A glutamate, the only acidic side chain in the site, sits at the edge of a largely hydrophobic patch on this DNA-binding protein, where a helix lies alongside strands and loops.

The target sequence is: MPGTLLLDSEGLSKLYRKDRTVMALVQAAAEEGVRVATSAMTTLEADYERIHPARIKWILSRVDVHDVTKEITDQAAALLRAHRLHGHTYAIDAAFAVIARDASRPVTVLTSDPEDLTLLCGPSVGVVKV

The starting binder, a nanobody, is: EVQLQASGGGLVQAGGSLRLSCAASRSISSFLEMGWYRQAPGKQRELVASIDIDGSINYPDSVKGRFAISRDNAENTVYLQMNSLKPEDTAVYYCNTVGILQKEFWGQGTQVTVSS

Predicted starting complex, target first:
């Protein structure tokens, strides 16, 4: 795979709501053969949007939704410990960051709040505010 | 592949204005960042202006207040408006874009020459 475009909950929510910028980036990814992905926890976090379930199902059928396994949560815990962060506040971001660190490179993450993900994903992952 | 076509350079007297254009071969709404760089003889290429996908704009102090970057998504074109030009602005100006996987694409340069 030539690379990965990851959506956090804000990026995925914007895709659900037909945000022009996020839709254009996802379309560009499709045209370039770039995998569009997210975590299963991200889909849960974004599920409270006022979007018809059929649309959510259609969108997610075109997105690689990664399981959040014990292996991922073990790595996420180590990541949080390295940054002296608490799981109560950062668990979802940490698991997402592990998925991003493991994804086929190069990796771009779309988020509305890049600060925490820039820290947790590290310098090899491009975190982009949308 | 992305092709970028820069134009609008030329010879202008100090205090004058020029507008550079950079036409892209595909939709500019799909780039993470677009920008202008310049390189004078014997110097390193330097950032002149950039605009991110979220609309954030950055200028170095040497051009801040004199240059303005903008884009026209319908025309797939990025512009650099250069006002109050100084001889020190003499350089080859290059446009670039950054794609969704952070790959950089570069246009051919356009020469700007500012005379006294």
């Amino acid at each position: 795979m030539p690379g990965t475009l990851l959506l956090d909950s804000e990026g995925l929510s914007k895709l659900y709501r037909k945000d022009r910028t996020v839709m254009a980036l996802v379309q560009a990814a499709a045209e370039e053969g770039v995998r569009v992905a997210t975590s299963a926890m991200t889909t849960l976090e974004a599920d409270y949007e006022r979007i018809h379930p059929a649309r959510i199902k259609w969108i997610l059928s075109r997105v690689d939704v990664h399981d959040v396994t014990k292996e991922i949560t073990d790595q996420a815990a180590a990541l949080l410990r390295a940054h002296r962060l608490h799981g109560h506040t950062y668990a979802i971001d940490a698991a997402f960051a592990v998925i991003a660190r493991d994804a086929s490179r190069p990796v771009t993450v779309l988020t509305s709040d890049p600060e925490d993900l820039t820290l947790l994903c590290g310098p090899s992952v491009g975190v982009v505010k949308v | 592949e992305v092709q970028l076509q820069a134009s609008g350079g030329g010879l202008v007297q100090a205090g004058g204005s020029l507008r550079l254009s950079c036409a892209a071969s595909r939709s500019i709404s799909s780039f993470l960042e677009m920008g202008w760089y310049r390189q004078a003889p014997g110097k390193q290429r330097e950032l002149v202006a950039s605009i991110d996908i979220d609309g954030s704009i950055n200028y170095p102090d040497s051009v801040k207040g004199r240059f303005a970057i903008s884009r026209d998504n319908a025309e797939n074109t990025v512009y650099l408006q250069m006002n109050s030009l100084k001889p020190e602005d003499t350089a080859v100006y290059y446009c670039n874009t950054v794609g969704i996987l952070q790959k950089e694409f570069w246009g051919q340069g356009t020469q700007v020459t500012v005379s006294s």

All structures and binding changes here are predictions from a computational model, not observations. Numbering runs sequentially along each chain, without an antibody scheme.

That glutamate is E32, and the binder's R26 forms a salt bridge with it. The binder's L32, also in CDR1, rests on the target's L25 and V128, and I53 in CDR2 on T21 and L25. CDR3 supplies I100, L101 and Q102, which reach from the helix across to the strands.

The first trial swaps I to R at position 100 and L to M at 101, and the variant shows far poorer predicted binding. I100 lies against the target's A28, A29, E32 and V34, its backbone hydrogen bonded to T108, while L101 covers G3, V34 and P106. The variant has no reliable pose. Arginine probably suits this mostly nonpolar surface badly, though either swap could be responsible.

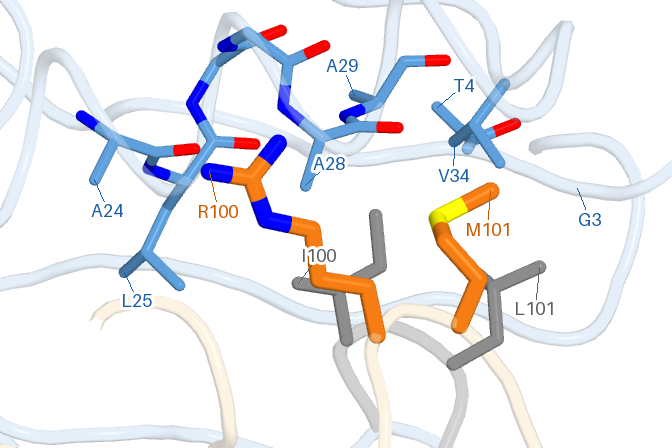
I to R at 100 and L to M at 101, overlaid on the earlier pose near target A28, A29 and V34, with old side chains gray, new ones orange and target residues blue. Only one of the repeated predictions is pictured each time, with dashes for its possible hydrogen bonds; the discussion ignores those that don't recur across predictions.

Trial 2, L to F at position 101, seems to hurt modelled binding severely. No dependable pose replaces leucine's contacts with the target's G3, V34 and P106. Both side chains are hydrophobic, so shape probably matters here.

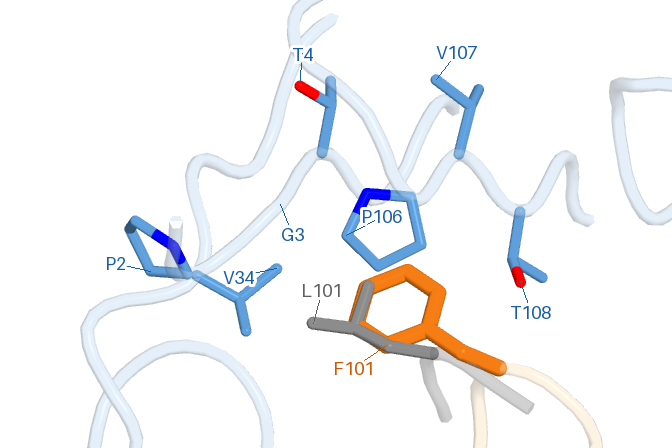
L to F at 101, beside target G3, V34 and P106.

With trial 3, L to I at position 32 and I to N at 100, the target is expected to be held much more weakly. The model cannot place this variant with confidence. One swap moves a branch point beside the target's L25 and V128, the other puts a polar amide near V34, and their effects cannot be separated.

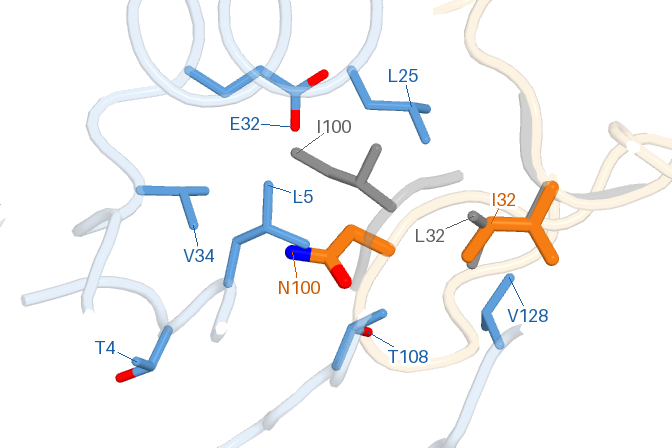
L to I at 32 and I to N at 100, overlaid on the earlier pose near target L25, V34 and V128.

Trial 4 swaps L to M at position 32 and Q to T at 102, and computed binding moves downward. The binder docks differently: M32 meets the target's K18, M23 and W58 instead of L25 and V128. T102 only grazes Q27, whereas glutamine hydrogen bonds to T108 and touches G126.

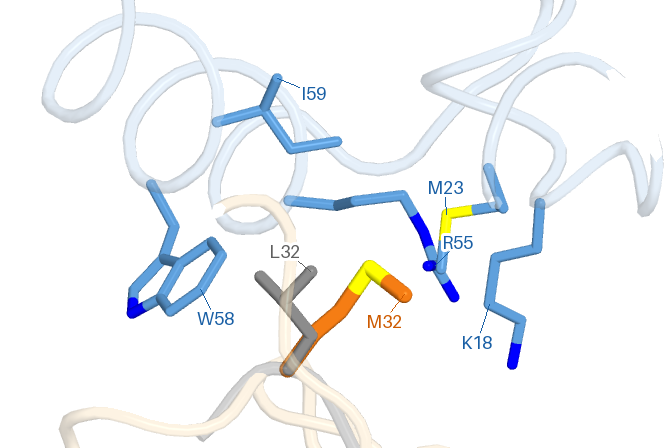
L to M at 32, with the old binder overlaid on the new pose, near target K18, M23 and W58.

The trial 5 variant, R to H at position 26 and L to N at 101, shows much poorer predicted binding. Its pose is unresolved. Histidine, shorter and mostly neutral, is unlikely to keep the salt bridge to the target's E32, and asparagine offers little hydrophobic surface to V34 and P106.

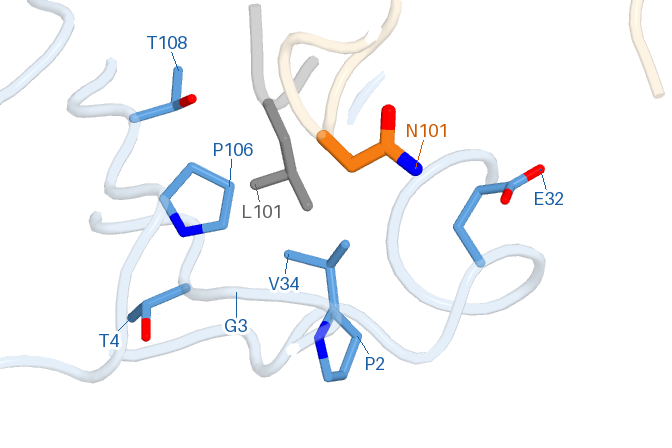
L to N at 101, beside target G3, V34 and P106.

In trial 6, I to V at position 100 with L to D at 101 appears very harmful to modelled binding. No convincing complex emerges. I suspect the carboxylate, which would face the target's nonpolar V34 and P106, although valine also trims the packing available at 100.

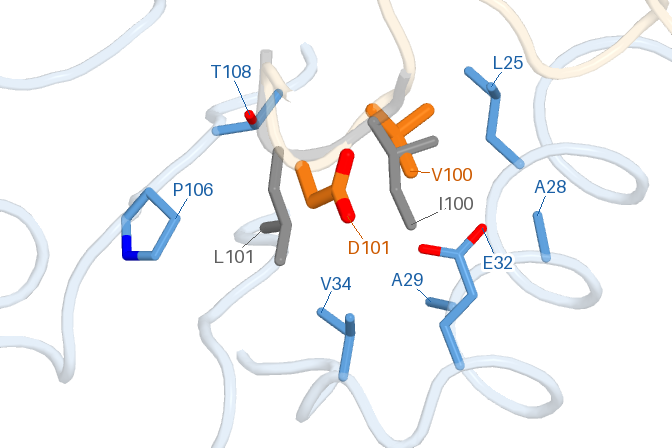
I to V at 100 and L to D at 101, overlaid on the earlier pose near target A29, V34 and P106.

Trial 7 swaps S to A at position 29 and M to L at 34, and the target is predicted to be held more tightly. Both CDR1 swaps carry forward into the running best. Serine brushes the target's A24 and L25, alanine only A24, and neither side chain at 34 makes steady contact. Elsewhere, the binder's D54 gains contact with K129 while its L32 leaves L25. These contacts do not readily explain the gain.

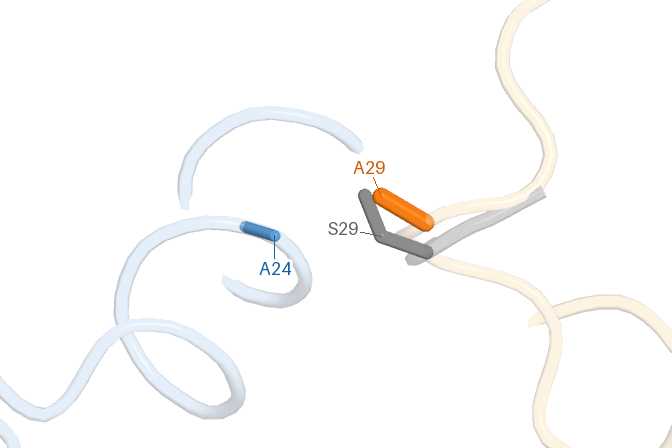
S to A at 29, beside target A24.

After trial 8, I to V at position 53 and L to F at 101, computed binding drops far below the running best. V53 keeps the target's T21 and L25, and F101 adds T4, V107 and T108 to leucine's contacts. The binder's L32 regains L25, but I100 loses E32, Q102 loses G126 and D54 loses K129. The ring may win its extra contacts by displacing its neighbors.

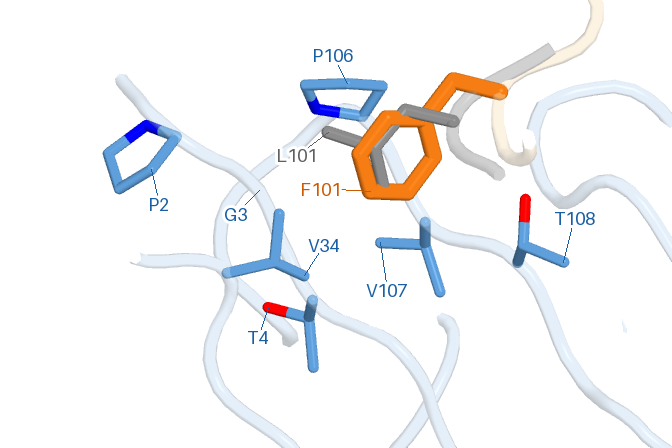
L to F at 101, among target T4, V34, P106 and T108.

Trial 9, I to V at position 100 and L to I at 101, gives a variant with poorer predicted binding. V100 keeps the backbone hydrogen bond but trades the target's A28, E32 and V34 for L5 and L25, and I101 no longer reaches G3. Even conservative swaps, taken together, seem to loosen the fit of CDR3.

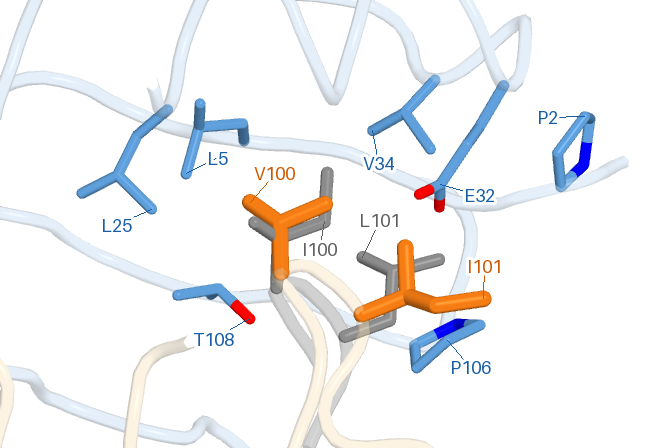
I to V at 100 and L to I at 101, near target L5, L25, V34 and P106.

Trial 10, I to V at position 53, seems to help modelled binding, and the swap joins the running best. Valine gives up the target's T21 but keeps L25, which the binder's L32 and I100 now also touch, while Q102 loses G126. The shorter side chain perhaps lets the loops settle around L25. This points to phenylalanine as the problem in trial 8.

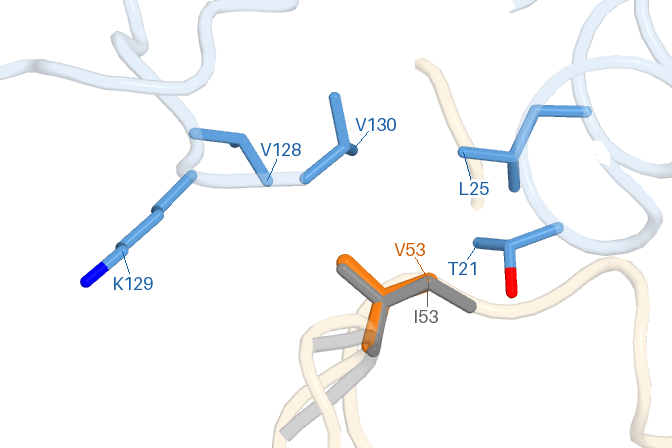
I to V at 53, near target T21 and L25.

Should trial 11 be adopted, with V to L at position 53 and I to Y at 100, the expected hold on the target is far weaker. There is no trustworthy pose. Both swaps add bulk around the target's L25, so crowding is plausible.

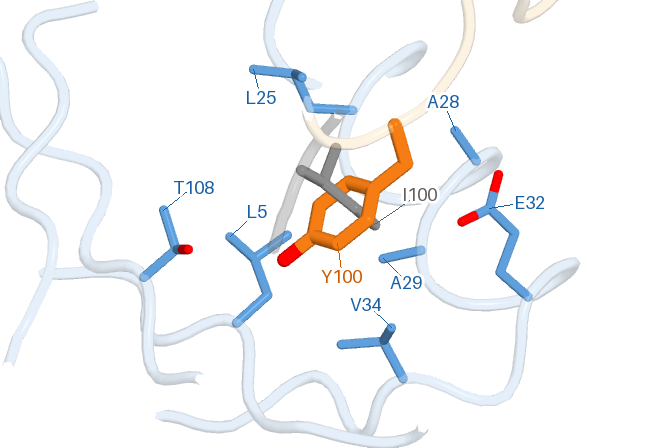
I to Y at 100, among target L25, A28, A29 and V34.

Trial 12 swaps D to R at position 54 and L to W at 101, and the model moves binding downward. R54 still touches the target's K129 and V130, but brings like charges together. W101 adds T4, L5, A29 and a hydrogen bond to E32, while the binder's I100 loses E32 and V34. Repulsion and displacement may both contribute. The loss is milder than with phenylalanine, so size alone does not explain position 101.

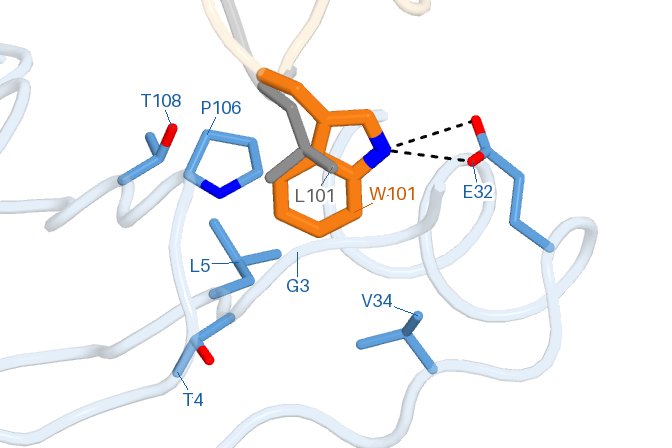
L to W at 101, among target G3, E32, V34 and P106.

The trial 13 variant, L to E at position 101, shows far poorer predicted binding. Glutamate makes no steady contact where leucine covers the target's G3, V34 and P106. The pose shifts, pulling I100 off L25 and E32, and D54 off K129. Burying a charge here is probably too costly.

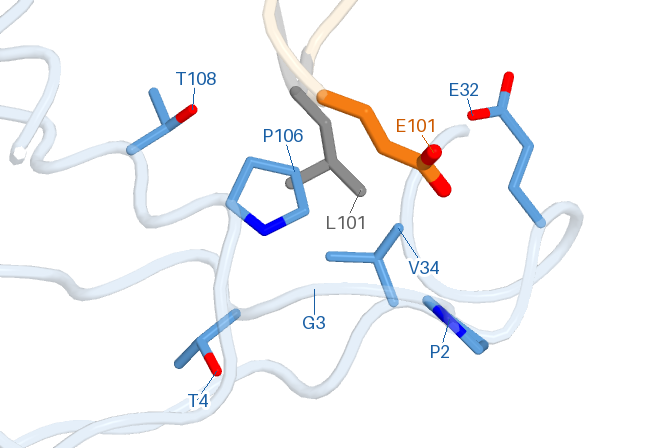
L to E at 101, near target G3, V34 and P106.

Trial 14, A to V at position 29, seems not to matter for computed binding, so alanine stays. Valine turns a glancing touch into real packing against the target's A24, but this peripheral contact apparently adds little.

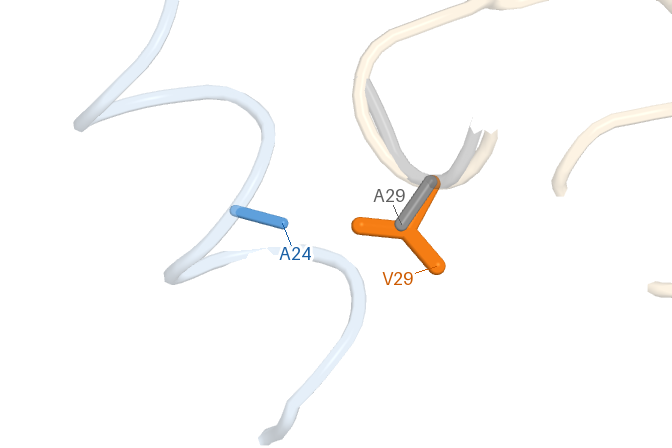
A to V at 29, beside target A24.

With trial 15, R to H at position 26 and L to F at 32, the predicted grip on the target is much weaker. No reliable docking results. The pair removes the arginine that pairs with the target's E32 and introduces a rigid ring where leucine fits against L25 and V128. Either could suffice.

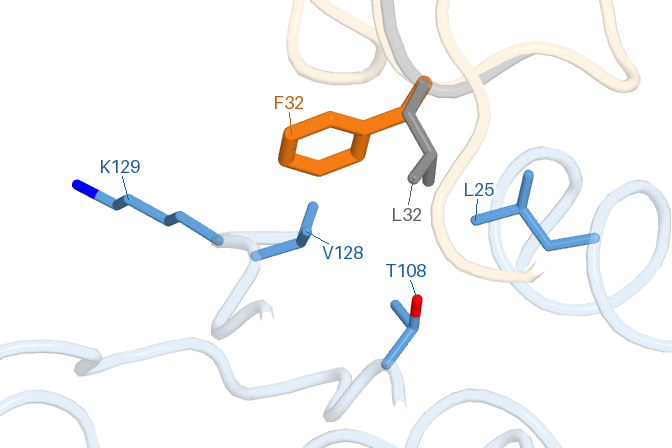
L to F at 32, overlaid on the earlier pose near target L25 and V128.

Trial 16 swaps R to G at position 26 and L to Y at 32, and modelled binding falls steeply. Again the pose is uncertain. Glycine cannot form the salt bridge, and tyrosine may be too bulky beside the target's L25 and V128.

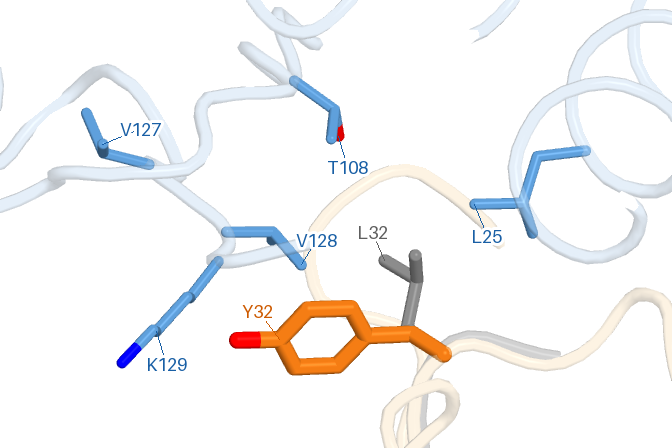
L to Y at 32, overlaid on the earlier pose near target L25 and V128.

The trial 17 variant, D to A at position 52 and K to Q at 103, shows better predicted binding, and both swaps are kept. Position 52 makes no steady contact either way. Q103 just brushes the target's E32, where lysine has no lasting contact, and I100 loses L25. Two charges disappear, but the contacts leave the improvement unexplained.

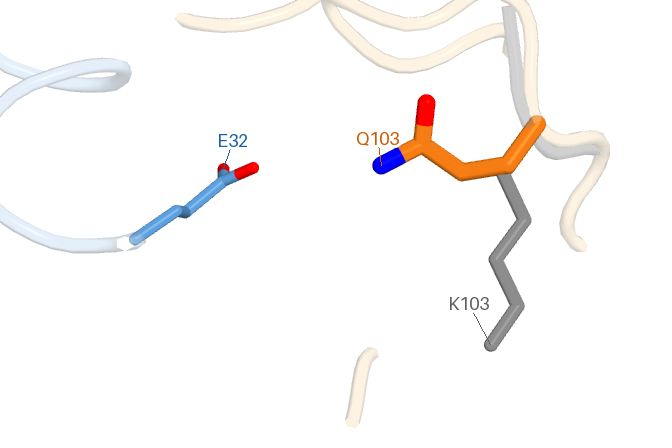
K to Q at 103, near target E32.

That variant is the overall best, combining the swaps at 29, 34, 52, 53 and 103. It has a confidently modelled interface and far better predicted binding than the start.

Its sequence is: EVQLQASGGGLVQAGGSLRLSCAASRSIASFLELGWYRQAPGKQRELVASIAVDGSINYPDSVKGRFAISRDNAENTVYLQMNSLKPEDTAVYYCNTVGILQQEFWGQGTQVTVSS

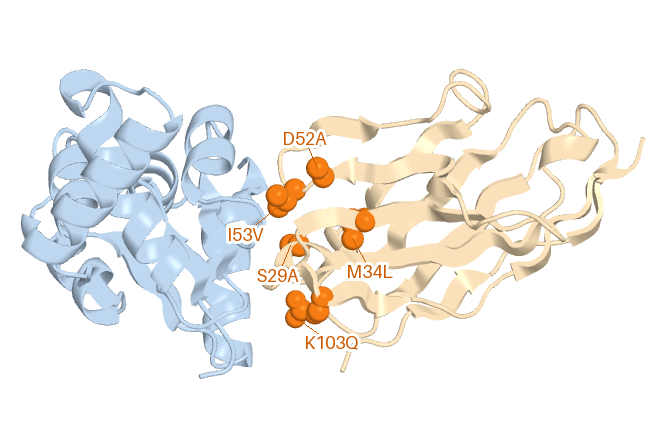
The final complex, target pale blue and binder pale orange, with side chains that differ from the start as orange spheres.

For this target, the predictions favor an aliphatic core with polar contacts at its edges. Leucine at binder position 101 covers the target's G3, V34 and P106, and both phenylalanine and glutamate fail there as single swaps. Isoleucine at 100 fills the surface by A28, A29 and V34, while leucine at 32 and the compact valine at 53 share L25. At the edges, arginine at 26 pairs with E32, glutamine at 102 hydrogen bonds to T108 and the backbone of V107 and G126, and aspartate at 54 lies by K129. Positions 26, 32, 54, 100 and 102 change only in pairs, so their individual preferences are less certain. The predictions argue against rings, charges or polar groups in the core, and probably against a positive charge beside K129. The predicted gains come from modest swaps around that core, leaving the central CDR3 residues intact.